Substitutions in a minibinder against pyruvate/ketoisovalerate oxidoreductase

The target is the pyruvate/ketoisovalerate oxidoreductase catalytic domain protein from Desulfurococcaceae.

Target sequence: MKVEILIIGRGGQGVLLLGRLLGLAASKYAGLYAVATETYAAETRGGESRADVVIGGSMSDIDYVKVQSPDIAVFMYPFNIEKYRQLLKPESRVFIDEEYVKPDFFKGFKLYSQRYSGLAESTVGSSRVANMVIAGHIARATGILSLEDLKKTVIDLTPERWHQANIKALELGFSLPV

Starting binder sequence: DEEMEKWLAKELKPLKKEYGYDIIELKLEKEKNGLFTIVRMKELFKPDEGSEELLKETKEINKKFEKKFLN

Predicted complex (target, then binder):
């Protein structure tokens, strides 16, 4: 079994932390194998951030360290969005932050579109935890990871001063429509 | 485990020249029932698409790793 997750955003949106959260939750609490890859583009414009997460039921199920055909794609900012759309397949589940990404761009896909940054700000108190709202929504929509395992992983990966905000963000995301 | 990280980095190193990326950092966190690999890489030429040959070689390396260190 293999699940590929592509995460695209800009610096400061916690793209890399989201990738590490999903990978560590899968490996530490779900008993799976995970690779999280942080790729620096040959040309960097305005701080594009990319994380690739590949989850497998065994080490040999993981045949590449980068995402080739996303099962899940997250767009927190519209960098190179036409290029990344070309990687999607009909089964791909696409999560977009409507604050920055227009839903019409992904017409025809399984689209999960929310104002994640706005919801994080209004409900949790900081748009900086929008990545955790997305993580909770992914767990709700796909079931690849449990909300409880994500909460444990937040405790492992993030500073104590952010634990309560991150956990609230996960819960908010898990409550969102699917 | 430092031994597993060194072995895997050594086996993957030849692939960077052929397929247009450079692994800057590779770290493994062995868990009770799983494994988490963190890779930091730089694209050297252009956005990569895994070639069939690259995918096959990577899969074989991972099979050898699993046999050597996990089974």
């Amino acid at each position: 079994m293999k699940v590929e997750i592509l995460i695209i955003g800009r610096g400061g949106q916690g793209v890399l932390l989201l990738g590490r959260l999903l990978g560590l939750a899968a490996s530490k609490y779900a008993g799976l194998y995970a690779v999280a890859t942080e790729t620096y583009a040959a040309e960097t414009r305005g701080g594009e951030s990319r994380a690739d997460v590949v989850i497998g039921g065994s080490m040999s199920d993981i045949d590449y360290v980068k995402v080739q055909s996303p099962d899940i794609a997250v767009f927190m900012y519209p960098f190179n969005i036409e290029k990344y759309r070309q990687l999607l397949k009909p089964e791909s589940r696409v999560f977009i932050d409507e604050e920055y990404v227009k839903p019409d761009f992904f017409k025809g896909f399984k689209l999960y579109s929310q104002r994640y940054s706005g919801l994080a700000e209004s409900t949790v108190g900081s748009s900086r935890v929008a990545n955790m709202v997305i993580a909770g929504h992914i767990a709700r929509a796909t079931g690849i990871l449990s909300l409880e395992d994500l909460k444990k992983t937040v405790i492992d990966l993030t500073p104590e001063r952010w634990h309560q905000a991150n956990i609230k963000a996960l819960e908010l995301g898990f409550s969102l429509p699917v | 485990d430092e031994e597993m990280e060194k072995w895997l980095a050594k086996e993957l190193k030849p692939l960077k020249k052929e397929y247009g990326y450079d692994i800057i950092e590779l770290k493994l966190e062995k868990e009770k029932n799983g494994l988490f690999t963190i890779v930091r890489m730089k694209e050297l030429f252009k956005p990569d698409e895994g070639s069939e040959e690259l995918l096959k070689e990577t899969k074989e390396i991972n099979k050898k790793f699993e046999k050597k260190f996990l089974n």

All structures and outcomes here are computed predictions, and none has been tested experimentally.

1. Problem: In the starting binder, our initial reference, Y21 on the first strand only grazes target Y64. What does Y21W do? Solution: Predicted affinity falls. The design cannot be placed reliably on the target, and so faint an original contact does not explain why.

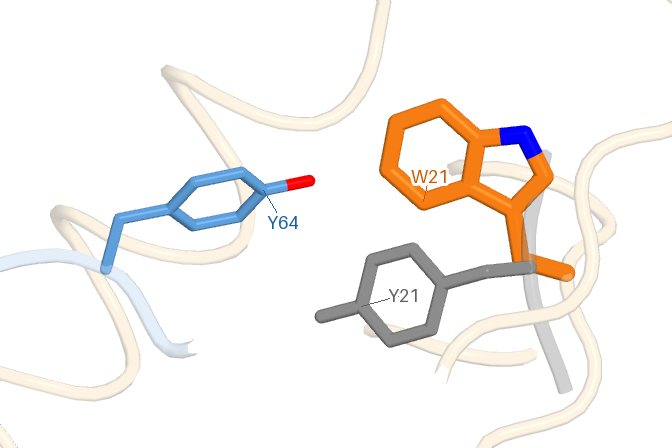
Y21W overlaid on the reference pose near target Y64, with the old side chain gray, the new one orange and target residues blue. Only one of the repeated predictions is pictured each time, with dashes for its possible hydrogen bonds; the discussion ignores those that don't recur across predictions.

2. Problem: F36, on the binder's second strand, nestles against target R20, G23, L24, S27, A34 and A36. How does F36V fare? Solution: It underperforms in silico, with no dependable bound arrangement. Valine is probably too small to fill the space between the target's helix and strand.

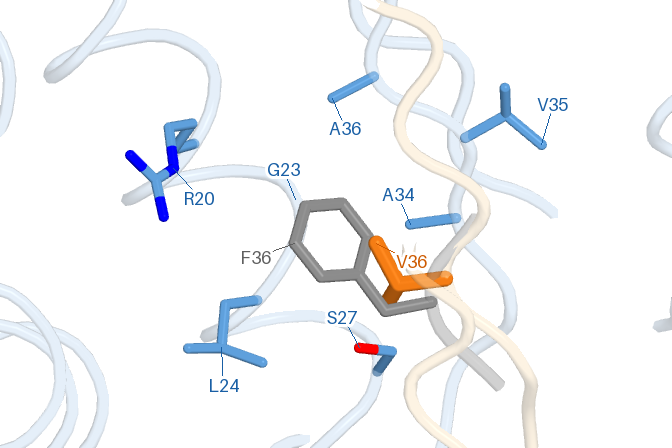
F36V among target R20, G23, L24, S27, A34, V35 and A36.

3. Problem: Binder loop residue G50 brushes target Y64 and Q68. What follows from G50H? Solution: The design is predicted to bind worse, and its placement is uncertain. The loop may need glycine's small size or backbone freedom.

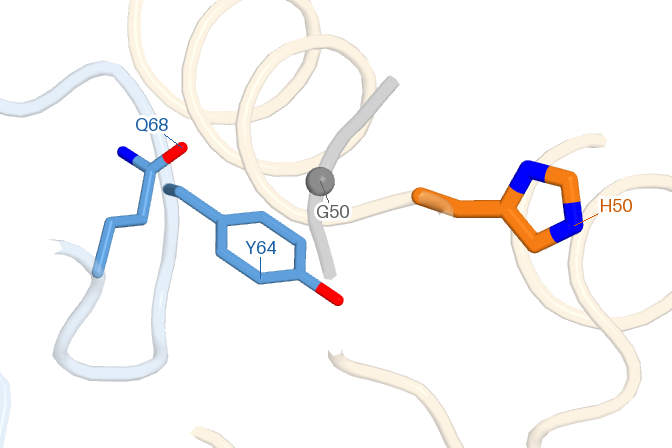
G50H overlaid on the reference pose near target Y64 and Q68.

4. Problem: P47, in the same binder loop, makes no consistent contact with the target. Does P47W matter? Solution: Predicted binding is reduced, and no clear complex emerges. Contacts offer no explanation, though proline's rigidity may help shape the loop.

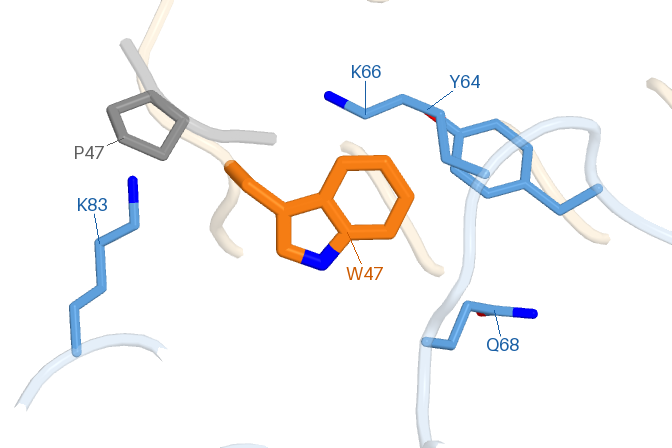
P47W overlaid on the reference pose, with target Y64, K66, Q68 and K83.

5. Problem: E43, on the binder's second strand, rests on target T39, shares a backbone hydrogen bond with Y40 and forms a salt bridge with K66. What happens with E43Y? Solution: This is expected to be a weaker binder. Its position is unresolved, but losing the negative charge near target K66 could contribute.

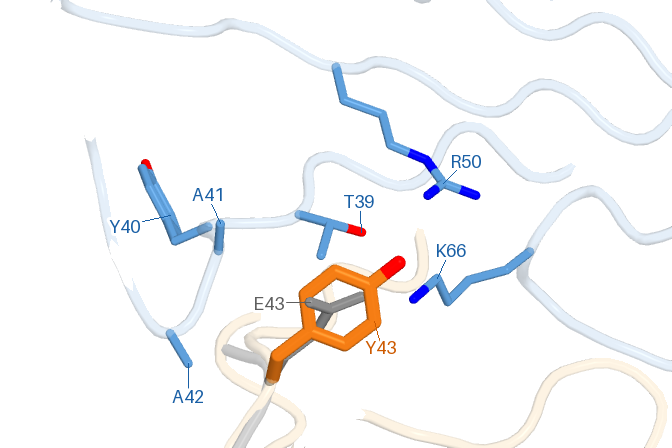
E43Y overlaid on the reference pose near target T39, Y40 and K66.

6. Problem: E66, on the binder's second helix, lies against target M59. What does the charge reversal E66R bring? Solution: Predicted affinity falls, leaving no trustworthy binding geometry. The original contact with an uncharged methionine does not account for this.

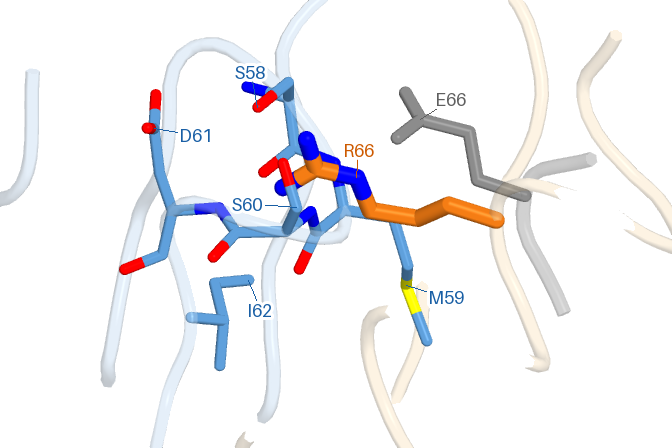
E66R overlaid on the reference pose beside target S58 through I62.

7. Problem: K59, also on that binder helix, touches target S60. How does K59L compare? Solution: The design underperforms in silico and has no settled placement. Leucine may suit this polar spot poorly because its side chain cannot form hydrogen bonds.

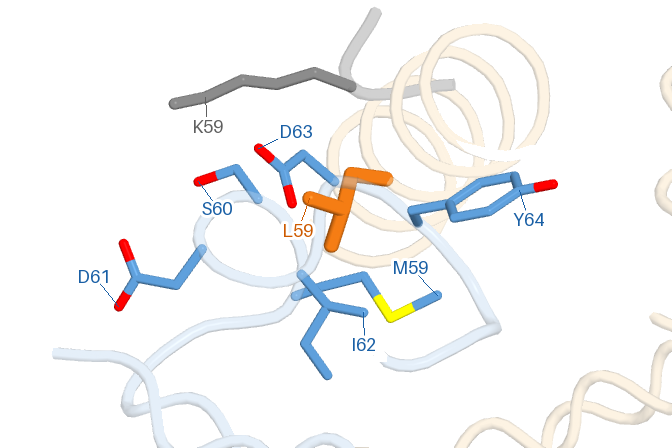
K59L overlaid on the reference pose beside target M59 through Y64.

8. Problem: R40, on the binder's second strand, contacts target E38 and Y40, forming a salt bridge with E38 while lying near the like-charged R20. Binder K63, on the second helix, meets target S60. What do R40D and K63H do together? Solution: Predicted binding is reduced, with no reliable complex. Losing the salt bridge is a plausible cause, but this design cannot separate the two substitutions.

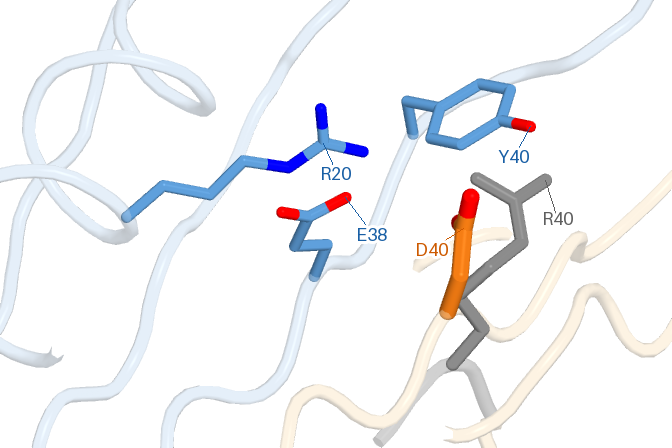
R40D with target R20, E38 and Y40.

9. Problem: Binder loop residue E31 sits against S27 and K28 on a target helix. What is the effect of E31F? Solution: Predicted affinity rises sharply, and this design becomes the reference. F31 keeps both contacts and adds target L24, which binder F36 also touches, so the ring probably extends a hydrophobic patch. Elsewhere, binder Y21 gains packing and a hydrogen bond with target K66, while binder E43 loses its salt bridge to K66 and binder T37 stops packing against target V35.

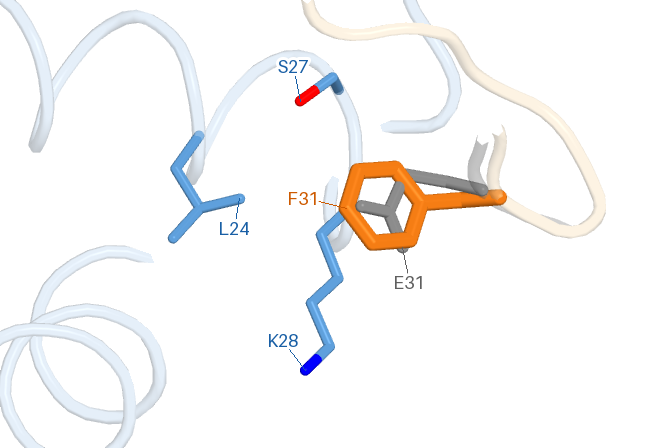
E31F with target L24, S27 and K28.

10. Problem: On the binder's second helix, L55 leans on target Y64 and Q68, while N62 touches target M59 and hydrogen-bonds to the backbone of I62. What comes of L55E with N62L? Solution: Predicted binding is essentially unchanged, so neither substitution is kept. E55 only skims target D63 and Q68, and L62 contacts target M59 and I62 without the hydrogen bond. Binder Y19, Y21 and T37 gain packing as M41 and L54 lose some, so gains and losses may cancel.

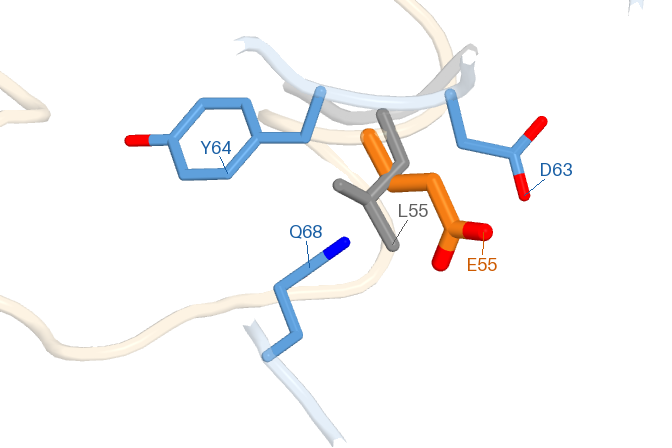
L55E with target D63, Y64 and Q68.

11. Problem: In the reference carrying F31, binder R40 lies against target E38 and Y40. What does R40D do alone? Solution: The design is predicted to bind far worse and cannot be positioned with confidence. Aspartate is probably too short to replace arginine's packing, and its charge may repel target E38.

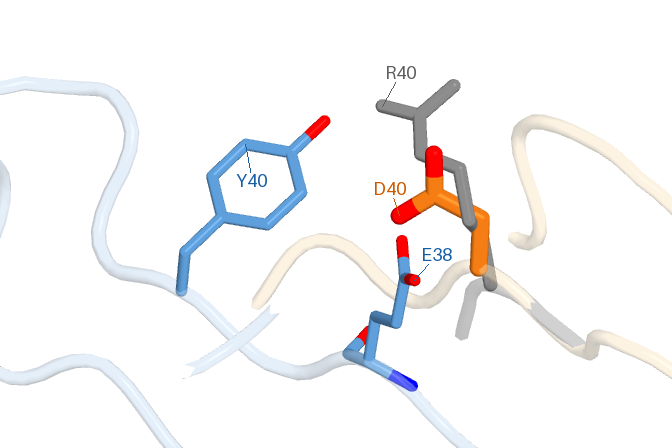
R40D with target E38 and Y40.

12. Problem: Binder N62 contacts target M59 and hydrogen-bonds to the I62 backbone, while binder K63 now scarcely reaches target S60. How do N62H and K63I fare together? Solution: The pair outperforms the reference in silico, and both are carried forward. H62 retains asparagine's interactions and adds packing against target I62, whereas binder I63 stays marginal. Histidine may help by combining the packing seen with leucine and the hydrogen bond seen with asparagine, though neither substitution is tested alone.

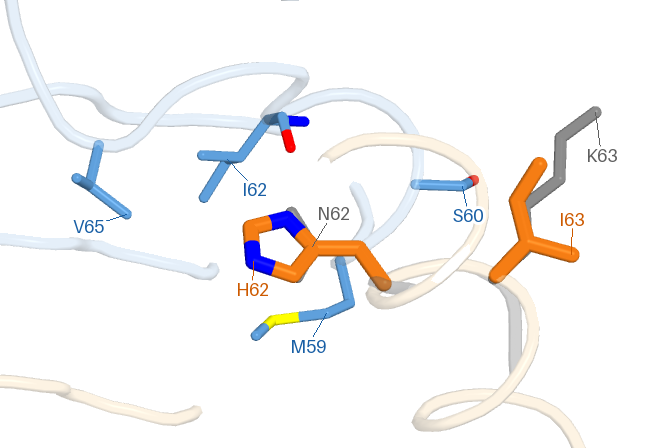
N62H and K63I with target M59, S60, I62 and V65.

13. Problem: Binder E43 now holds only its backbone hydrogen bond with target Y40. What does E43M change? Solution: Predicted affinity falls steeply. M43 rests on target T39 and binder L35 gains contact with target M59, but the backbone bond disappears. The end of the strand pairing may be loosened.

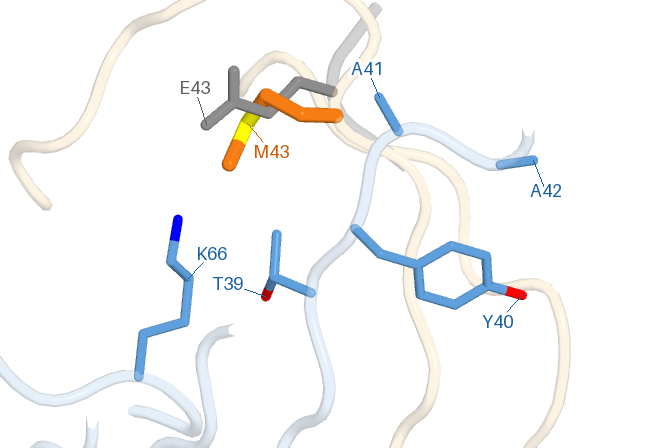
E43M with target T39, Y40, A41, A42 and K66.

14. Problem: G34, in the loop before the binder's second strand, lightly touches target S27, G31 and L32. What about G34Y? Solution: This is expected to be a much weaker binder, with no well-defined bound position. Tyrosine may crowd the target or strain a turn that glycine adopts easily.

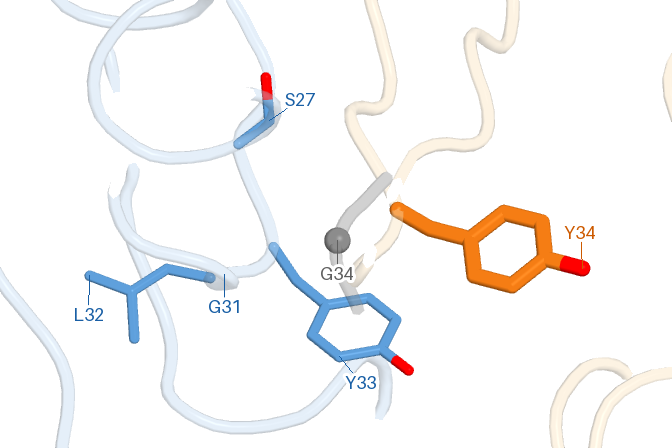
G34Y overlaid on the reference pose near target S27, G31, L32 and Y33.

15. Problem: Binder E43 pairs with target Y40 through backbone atoms. How does E43R compare? Solution: Predicted binding is reduced. The backbone bond survives, and binder E66 gains hydrogen bonds to the backbone of target M59 and S60, so the contacts do not explain the decline. Tyrosine, methionine and arginine all remove a negative charge, which may matter near target K66 even without a steady salt bridge.

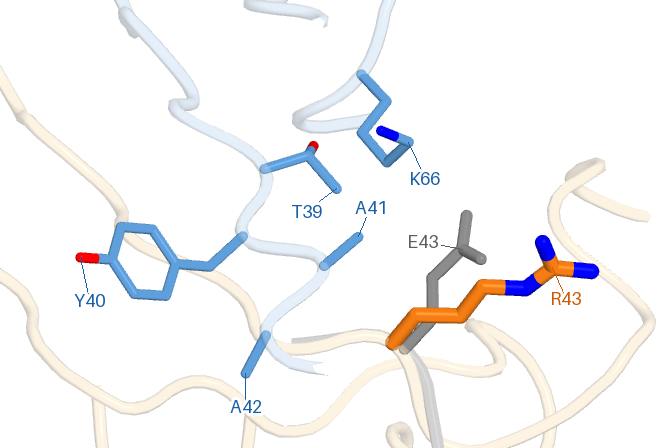
E43R with target T39, Y40, A41, A42 and K66.

16. Problem: K16, on the binder's first helix, makes glancing contact with target Y64 and V65. What results from K16Q? Solution: The design is predicted to bind better and becomes the reference. Q16 packs against and hydrogen-bonds to target Y64, and binder L8 gains contact with target M59. The shorter, neutral amide probably fits beside the tyrosine better than lysine does.

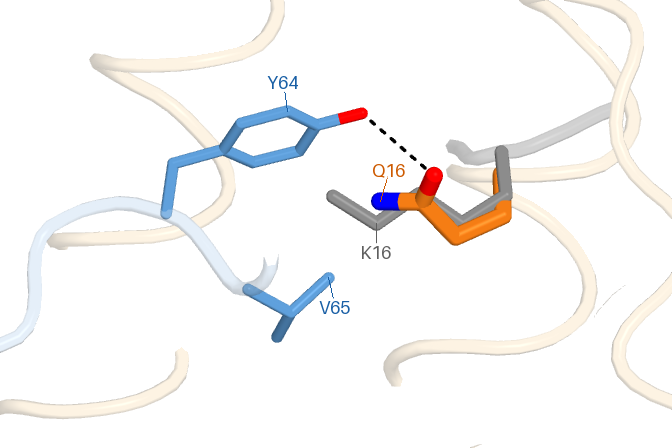
K16Q with target Y64 and V65.

The best design overall is design 16, which carries K16Q, E31F, N62H and K63I. It is predicted to bind far better than the start, with a confidently modelled interface.

Final binder sequence: DEEMEKWLAKELKPLQKEYGYDIIELKLEKFKNGLFTIVRMKELFKPDEGSEELLKETKEIHIKFEKKFLN

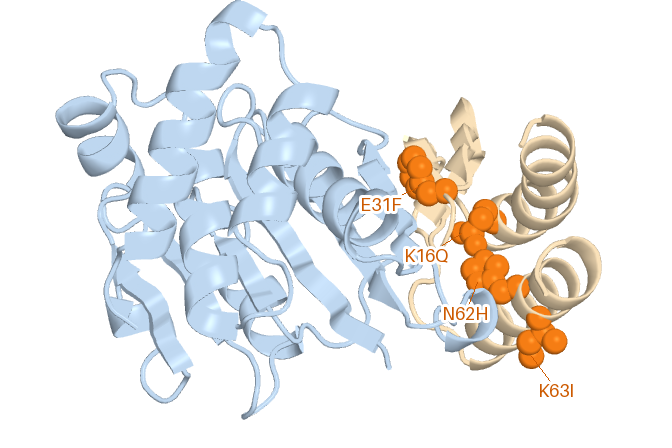
The final complex, with the target pale blue, the binder pale orange and side chains that differ from the start as orange spheres.

The predictions favor a binder whose second strand pairs with the target through the backbones of L35, T37, V39, M41 and E43, spanning target L32 to Y40. Beside this pairing, they favor phenylalanines at binder positions 31 and 36 against the target helix around L24 and S27, arginine at 40 facing target E38, and glutamate at 43.

Along target M59 to Y64, they favor side chains that both pack and hydrogen-bond: glutamine at binder position 16 and, tested only alongside I63, histidine at 62. They disfavor shrinking binder F36, making position 40 acidic, and putting bulky rings in place of loop residues G34, P47 or G50. The binder substitutions Y21W, K59L and E66R are also disfavored, though each is tried only in the starting design.